A phenylalanine sat on a strand of YhjD, a protein from Bacillaceae, just before the chain turned into a helix. The surface around it was the target site for a 78-residue helical minibinder. Every structure and binding outcome described here came from computational prediction, not from measurement.

The target sequence was: MTRLSSKQISLFEQAIYLPLILIVLEKDLKHIESSPLKLKEPYTLFLEDVMKKVQIQLRDVKQTMKKENLRLQKLKQDDSFTLYAFLFDGYEEHHNYFNPRIRNKVNELLTYFFLQKDKNQHANDKLEPN

The starting binder was: MAERRLRRVERRLVREVRRRFGSEPAELLRRAFRPIYRRLRRGLESGEVPEAVALDRELNDGYSAAQQIIEYYEELNQ

Modelled complex:
């Protein structure tokens, strides 16, 4: 159904999910900062470190997409679906994503970043770009 | 003619989703097709792209929505 390779689809999907992870983490930082927790700094330093790892991977994804002339646009969102345009080499494909599944994928990927002990491996084992 | 092909695809996909997961997921997919028909008609009337391109974009939307629903409900059953 698509002219895109599985690697290219993975790049587009990372471009969808990684920014959503950052939004979640920013909100969680605000919640922690306003919470009754006795010691907040270990949690905020950890979340900020995870955000940095996500930002680095998002940067790498965006650089690769630019090299391959791939661009993502969000077209429409309602209660159940978010519609995206995947732009590549003068083509435009419309890909509709089911919002609860987006949430599940974001959860899975964020969990991967939380449990990552060493930055020697990229998070792409979950969303491989090949 | 393009609209008739889109309807055939919708019917097949909705039937498959209903058979596998029931009426609620099938209705979600049916709702996802409503704006697809509107965009197809608008694209054909505008003439900005060839008819085959307009149809292909909307078919990709419909197949993507169906795939997403199927994978979601399969994942719930694991």
């Amino acid at each position: 159904m698509t002219r895109l390779s599985s690697k290219q689809i993975s790049l587009f999907e990372q471009a969808i999910y990684l920014p959503l992870i950052l939004i979640v983490l920013e909100k969680d930082l605000k919640h922690i900062e306003s919470s009754p927790l006795k010691l907040k700094e270990p949690y905020t330093l950890f979340l900020e470190d995870v955000m940095k790892k996500v930002q680095i991977q998002l940067r790498d994804v965006k650089q690769t997409m630019k090299k391959e002339n791939l661009r993502l646009q969000k077209l429409k969102q309602d209660d159940s679906f978010t519609l995206y345009a995947f732009l590549f080499d003068g083509y435009e494909e419309h890909h509709n994503y089911f919002n609860p599944r987006i949430r599940n994928k974001v959860n899975e990927l964020l969990t991967y970043f939380f449990l990552q002990k060493d930055k020697n491996q990229h998070a792409n084992d979950k969303l491989e770009p090949n | 003619m393009a609209e008739r092909r889109l309807r055939r695809v919708e019917r097949r996909l909705v039937r498959e989703v209903r058979r596998r997961f029931g009426s609620e997921p099938a209705e979600l997919l049916r709702r996802a097709f409503r704006p697809i028909y509107r965009r197809l008609r608008r694209g054909l009337e505008s003439g900005e792209v060839p008819e085959a391109v307009a149809l292909d974009r909307e078919l990709n939307d419909g197949y993507s929505a169906a795939q997403q629903i199927i994978e979601y409900y399969e994942e719930l059953n694991q």

That phenylalanine was F98. The binder's third helix lay along the target strand from E92 to F98 and reached R101 in the helix beyond, while binder residues L28 and A32, on the second helix, met the target's F98 and F81. Each design was built from the best one so far, the incumbent, and compared with it.

The first design made the replacement R57→L, and predicted affinity was much higher. On the third helix, the arginine had formed a salt bridge with the target's E92. Leucine gave that up but stayed against E92 and also reached H94, suggesting that nonpolar packing on this strand was worth more than the charge pair. This design became the incumbent.

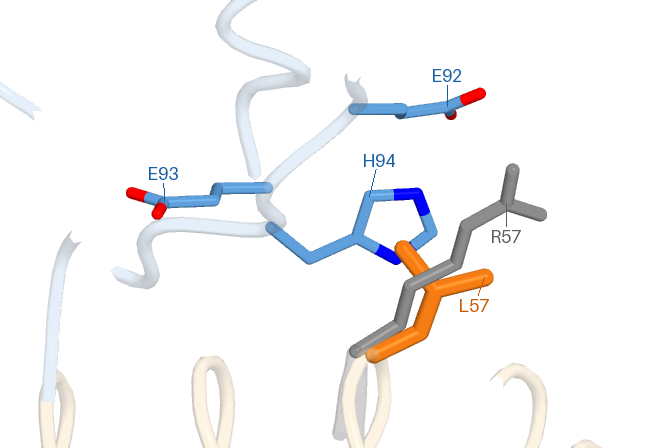
R57→L beside target E92, E93 and H94, with the old side chain in gray, the new one in orange and target residues in blue. Each close-up shows one of several predicted models, with close polar atoms joined by dashes; the discussion ignores those that don't recur across predictions.

G43→R and E71→L came together and were predicted to improve binding. The new arginine, on the second helix, only grazed target H94. Leucine 71 rested against target R101 without the glutamate's salt bridge, and binder E75 lost its bridge to target K105. An arginine's long hydrocarbon stem can suit a leucine neighbor, but neither replacement could be credited alone. Both were carried forward.

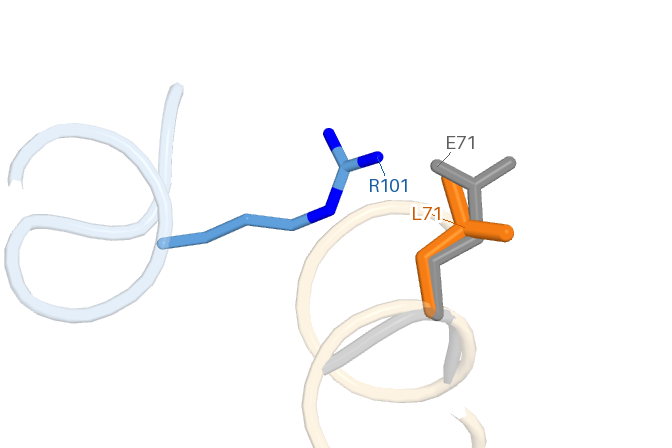
E71→L next to target R101.

With S23→P and D61→A, predicted affinity was much lower. Position 23 made no lasting target contact in either form. D61, on the third helix, had nestled against target L83 and N96, hydrogen bonding to N96 and, backbone to backbone, to H94. The alanine held none of these contacts, and binder Q68 lost its hydrogen bond to the backbone of target F98.

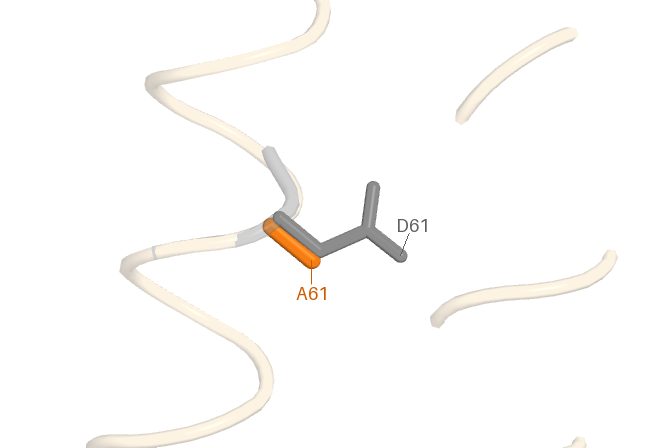
D61→A with the old binder laid onto the new pose, where no target residue was near enough to draw.

D61→A by itself was predicted to impair binding severely. The binder could not be placed on the target with any certainty, so the proline had not been needed for the damage. In this incumbent, the aspartate's contacts with target L83 and N96 probably helped to seat the helix.

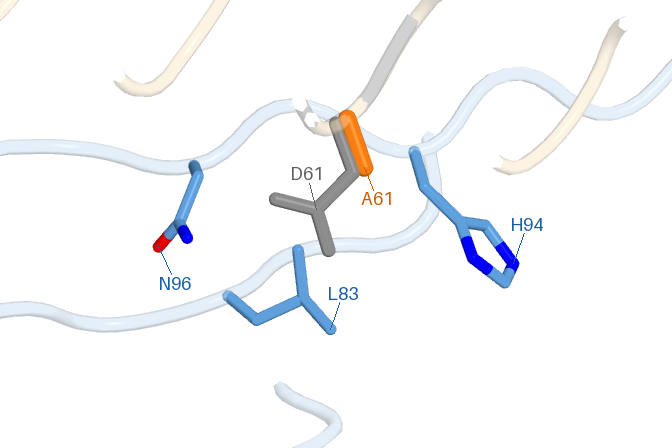
D61→A laid onto the incumbent's pose, with target L83, H94 and N96.

Pairing L28→I with D61→A left predicted affinity about the same. Isoleucine touched target F81 and F98, as leucine did in the incumbent, and A61 kept only the backbone bond to target H94. Binder N60 gained a hydrogen bond to the H94 backbone, binder I69 reached F98, and binder Q68 moved its hydrogen bond from F98 to target R101. These contacts may have made up for the aspartate, though how isoleucine would encourage them was unclear. The incumbent stayed.

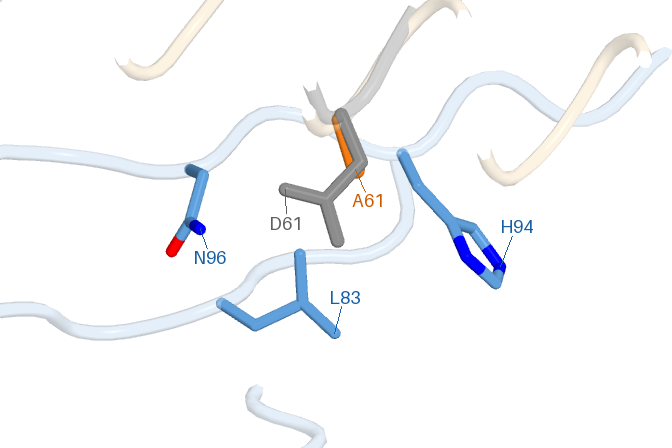
D61→A among target L83, H94 and N96.

L28→N lowered predicted affinity sharply. The leucine had lain against the rings of target F81 and F98, and with asparagine no reliable binding position emerged. The two side chains are similar in size, but an amide prefers water or hydrogen bond partners, which probably made it a poor match for this aromatic patch.

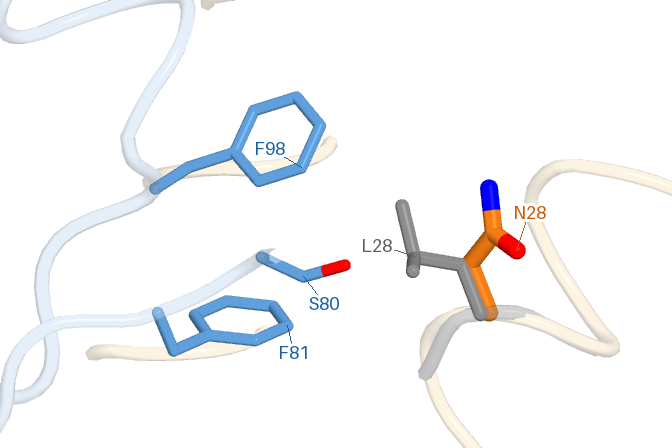
L28→N laid onto the incumbent's pose, near target S80, F81 and F98.

The design carrying L57→T and Y72→M was predicted to bind far more weakly. The shorter threonine still met target H94 but no longer E92. Methionine, toward the end of the third helix, kept the tyrosine's target partners, F98, P100 and R101, but offered them a flexible chain in place of a flat ring. Poorer packing at either position could have been responsible.

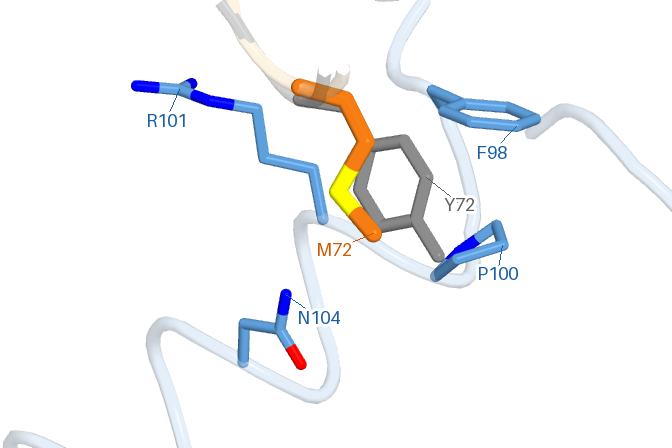
Y72→M with target F98, P100, R101 and N104.

A65→H with L71→H gave much lower predicted affinity. In the middle of the third helix, A65 had fitted against target F81 and N96. Histidine kept F81 and hydrogen bonded to N96, while H71 stayed on target R101. Elsewhere, binder A32 came off F81 and binder L57 came off target E92 and H94. The larger residue at 65 may have wedged the surfaces apart, although its effect was not isolated.

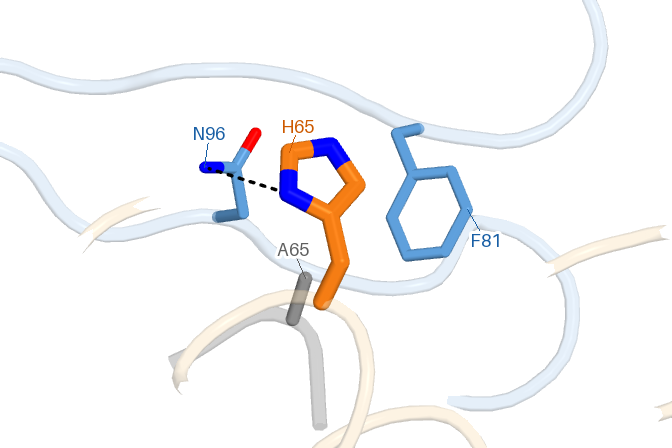
A65→H facing target F81 and N96.

L28→I and I69→L made little difference to predicted affinity. Position 28 held on to target F81 and F98, and position 69, on the third helix, added F98 to its contact with F81. Meanwhile, binder S64 slipped off target N96, and binder R38 and R39 came near the similarly charged target K76. The aromatic patch seemed to tolerate these hydrophobic isomers, but neither was kept.

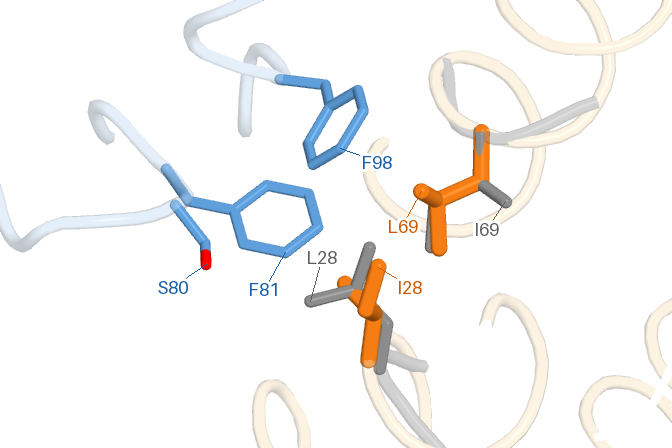
L28→I and I69→L around target S80, F81 and F98.

For Q68→V, the prediction was a large drop in affinity. The glutamine had stretched from the third helix along target Y97 and F98 and hydrogen bonded to the F98 backbone. Valine is shorter, has no polar group to make that bond and is less at home in a helix. Any of these could explain why no dependable complex was obtained.

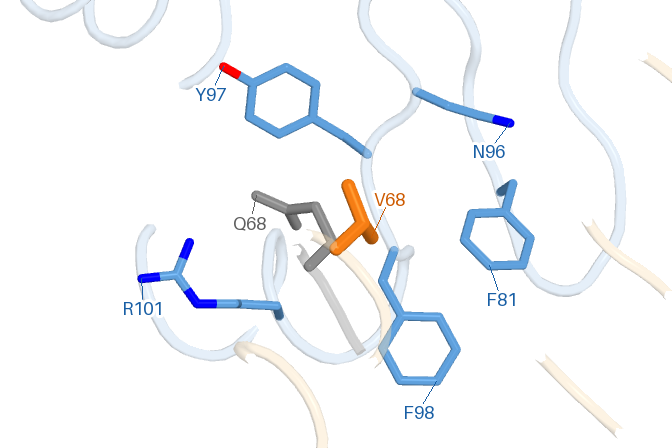
Q68→V laid onto the incumbent's pose, with target F81, N96, Y97, F98 and R101.

After R43→A and A52→S, predicted affinity was essentially unchanged. Alanine dropped the arginine's glancing contact with target H94, and position 52, early in the third helix, had no regular target partner either way. The incumbent remained, though its arginine side chain at 43 appeared to contribute little.

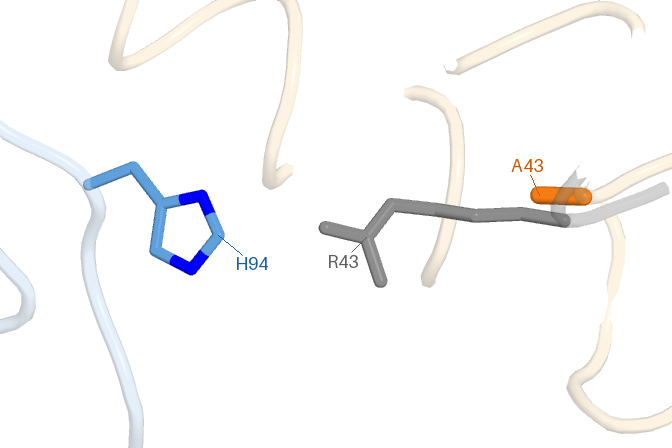
R43→A near target H94.

N60→Q combined with D61→A raised predicted affinity. The asparagine had leaned on target E93, whereas the longer glutamine lay against H95. Alanine gave up the aspartate's packing on target L83 and N96, but kept the backbone bond to H94 and used its own backbone to bond to N96. Since D61→A alone had been so damaging in the same incumbent, Q60 apparently let the helix sit well without the aspartate. Both replacements entered the new incumbent.

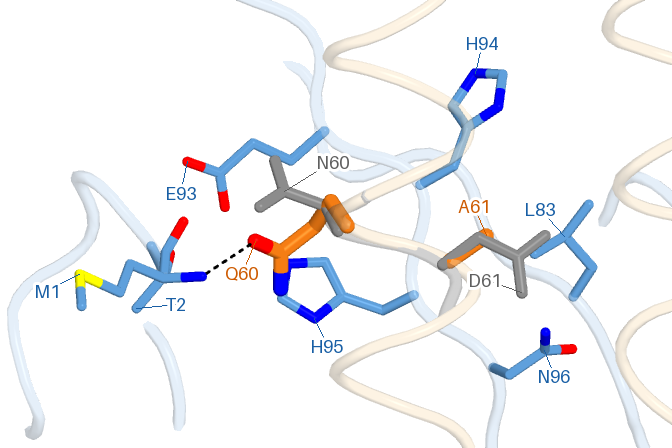
N60→Q and D61→A with target residues including L83, E93, H94, H95 and N96.

A65→Y was predicted to impair binding greatly. Tyrosine kept the alanine's target neighbors, F81 and N96, and added Y97 and F98. However, binder A61 lost its bond to N96 and binder I69 lost touch with F81. As with histidine here, a large ring seemed to make its own contacts at the expense of the surrounding fit.

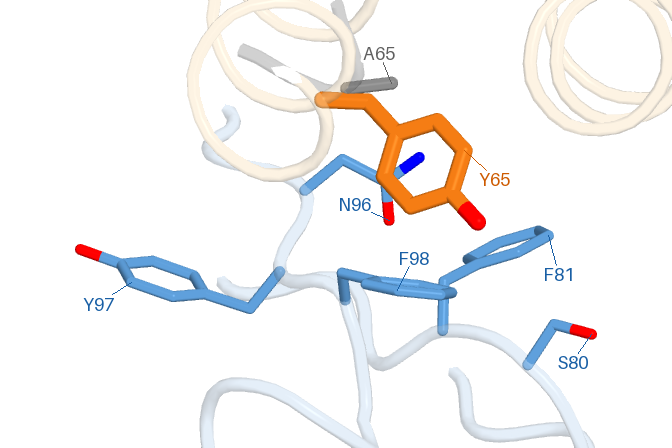
A65→Y among target S80, F81, N96, Y97 and F98.

Q60→L brought a steep fall in predicted affinity. Leucine touched target E93 as well as the glutamine's partner H95, but the binder shifted, losing the hydrogen bonds from A61 to target N96 and from Q68 to target F98. A polar side chain may suit this spot better, though the contacts of Q60 did not show why.

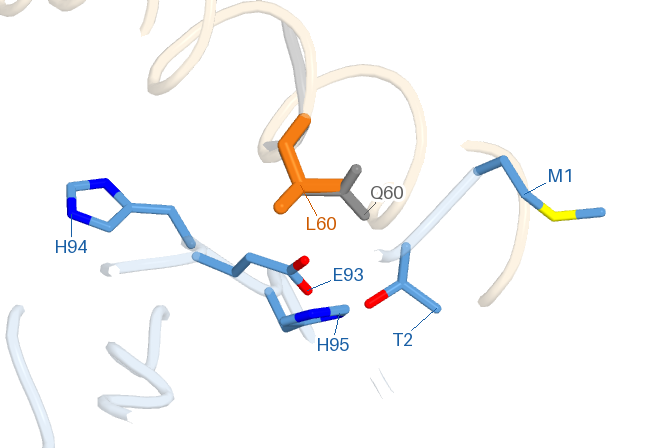
Q60→L beside target M1, T2, E93, H94 and H95.

With Q68→M and L71→E, predicted affinity was far lower. The incumbent's Q68 had engaged target Y97 and F98, and its L71 target R101, but this design found no convincing placement. Glutamate at 71 had been compatible with a complex in the starting binder, so suspicion fell mainly on methionine, which has glutamine's reach without its hydrogen bonding amide.

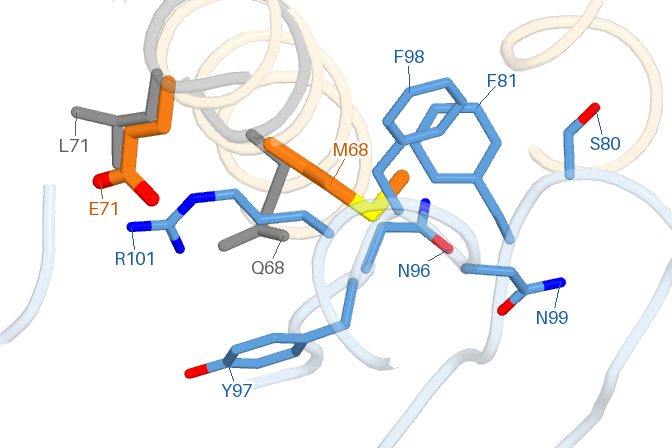
Q68→M and L71→E laid onto the incumbent's pose, with target residues including Y97, F98 and R101.

L13→H and D56→E were predicted to leave binding much as it was. Position 13, on the first helix, stayed out of the interface. On the third helix, glutamate formed a salt bridge with target R3, where the incumbent's aspartate had no consistent contact. Water competes for exposed charges, which may be why the pairing brought no evident gain. Neither replacement was retained.

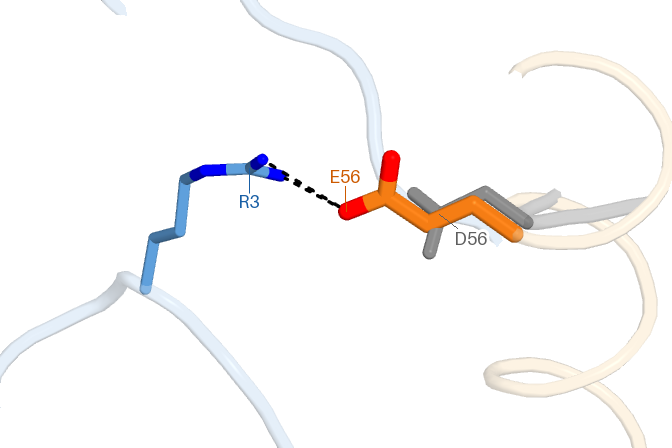
D56→E with target R3.

S64→F together with Y72→W gave a much weaker predicted binder. S64 had tucked against target H95 and hydrogen bonded to the N96 backbone, while Y72 had covered target F98, P100 and R101. Now the binder moved: F64 met the target's I32 and Y43, W72 had no stable partner, and A61 lost its backbone bonds to the strand. The original site probably lacked room for one or both of the larger side chains.

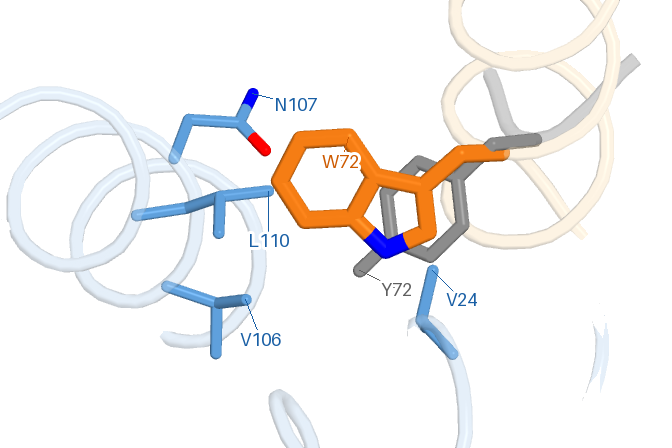
Y72→W with the old binder laid onto the new pose, near target V24, V106, N107 and L110.

R43→T plus Q68→M was predicted to impair binding badly. No trustworthy arrangement of the chains appeared. R43 had only brushed target H94, and alanine there had been tolerated, so the likelier cause was again the loss of the hydrogen bond between Q68 and the target's F98 backbone.

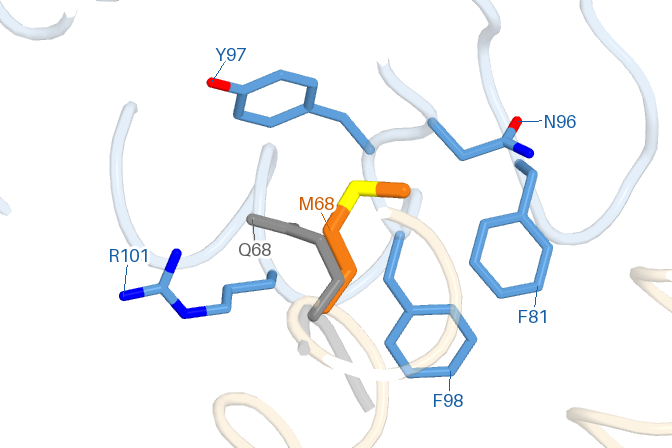
Q68→M laid onto the incumbent's pose, with target F81, N96, Y97, F98 and R101.

L28→K made predicted affinity much lower. Leucine had rested on target F98, and with lysine the binder's location became uncertain. Holding a charge against this nonpolar patch was probably costly, in keeping with the poor showing of asparagine and the tolerance of isoleucine.

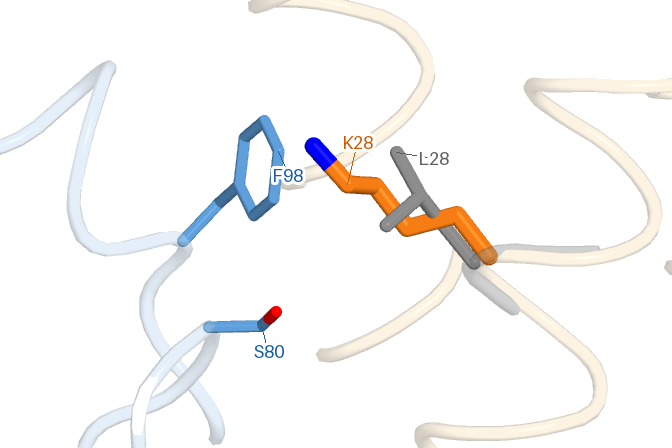
L28→K laid onto the incumbent's pose, near target S80 and F98.

The best design overall was the incumbent carrying G43→R, R57→L, N60→Q, D61→A and E71→L. Its predicted affinity was far higher than that of the starting binder, and its interface was modelled with confidence.

Its sequence was: MAERRLRRVERRLVREVRRRFGSEPAELLRRAFRPIYRRLRRRLESGEVPEAVALDLELQAGYSAAQQIILYYEELNQ

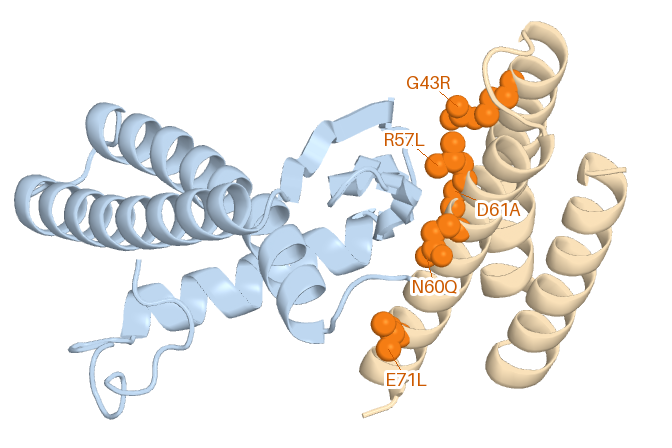
The whole final complex, with the target in pale blue, the binder in pale orange and the side chains that differ from the start as orange spheres.

The predictions favored a helix lying close along the target strand from E92 to F98, held by hydrogen bonds that largely involved the backbone. Binder A61 bonded to target H94 and N96, binder S64 to N96, and binder Q68 to F98. Glutamine at 68 looked especially important, since every design without it fared far worse. Position 65 favored a small side chain, as probably did 64. Positions 60 and 61 were best read as a pair: alanine at 61 was harmful alone, roughly neutral alongside isoleucine at 28, and part of the best combination with glutamine at 60.

Around those bonds, the predictions favored nonpolar packing: leucine at 57 against target E92 and H94, and leucine or isoleucine at 28 and 69 on the patch formed by target F81 and F98. Binder L71 and Y72 covered target R101, though neither was tested alone. The changes to avoid were polar or charged residues at 28, bulky rings where the helix ran closest to the strand, leucine at 60 and loss of the amide at 68. Extra salt bridges offered no clear predicted benefit, and new contacts did not make up for disturbing the close fit of helix against strand.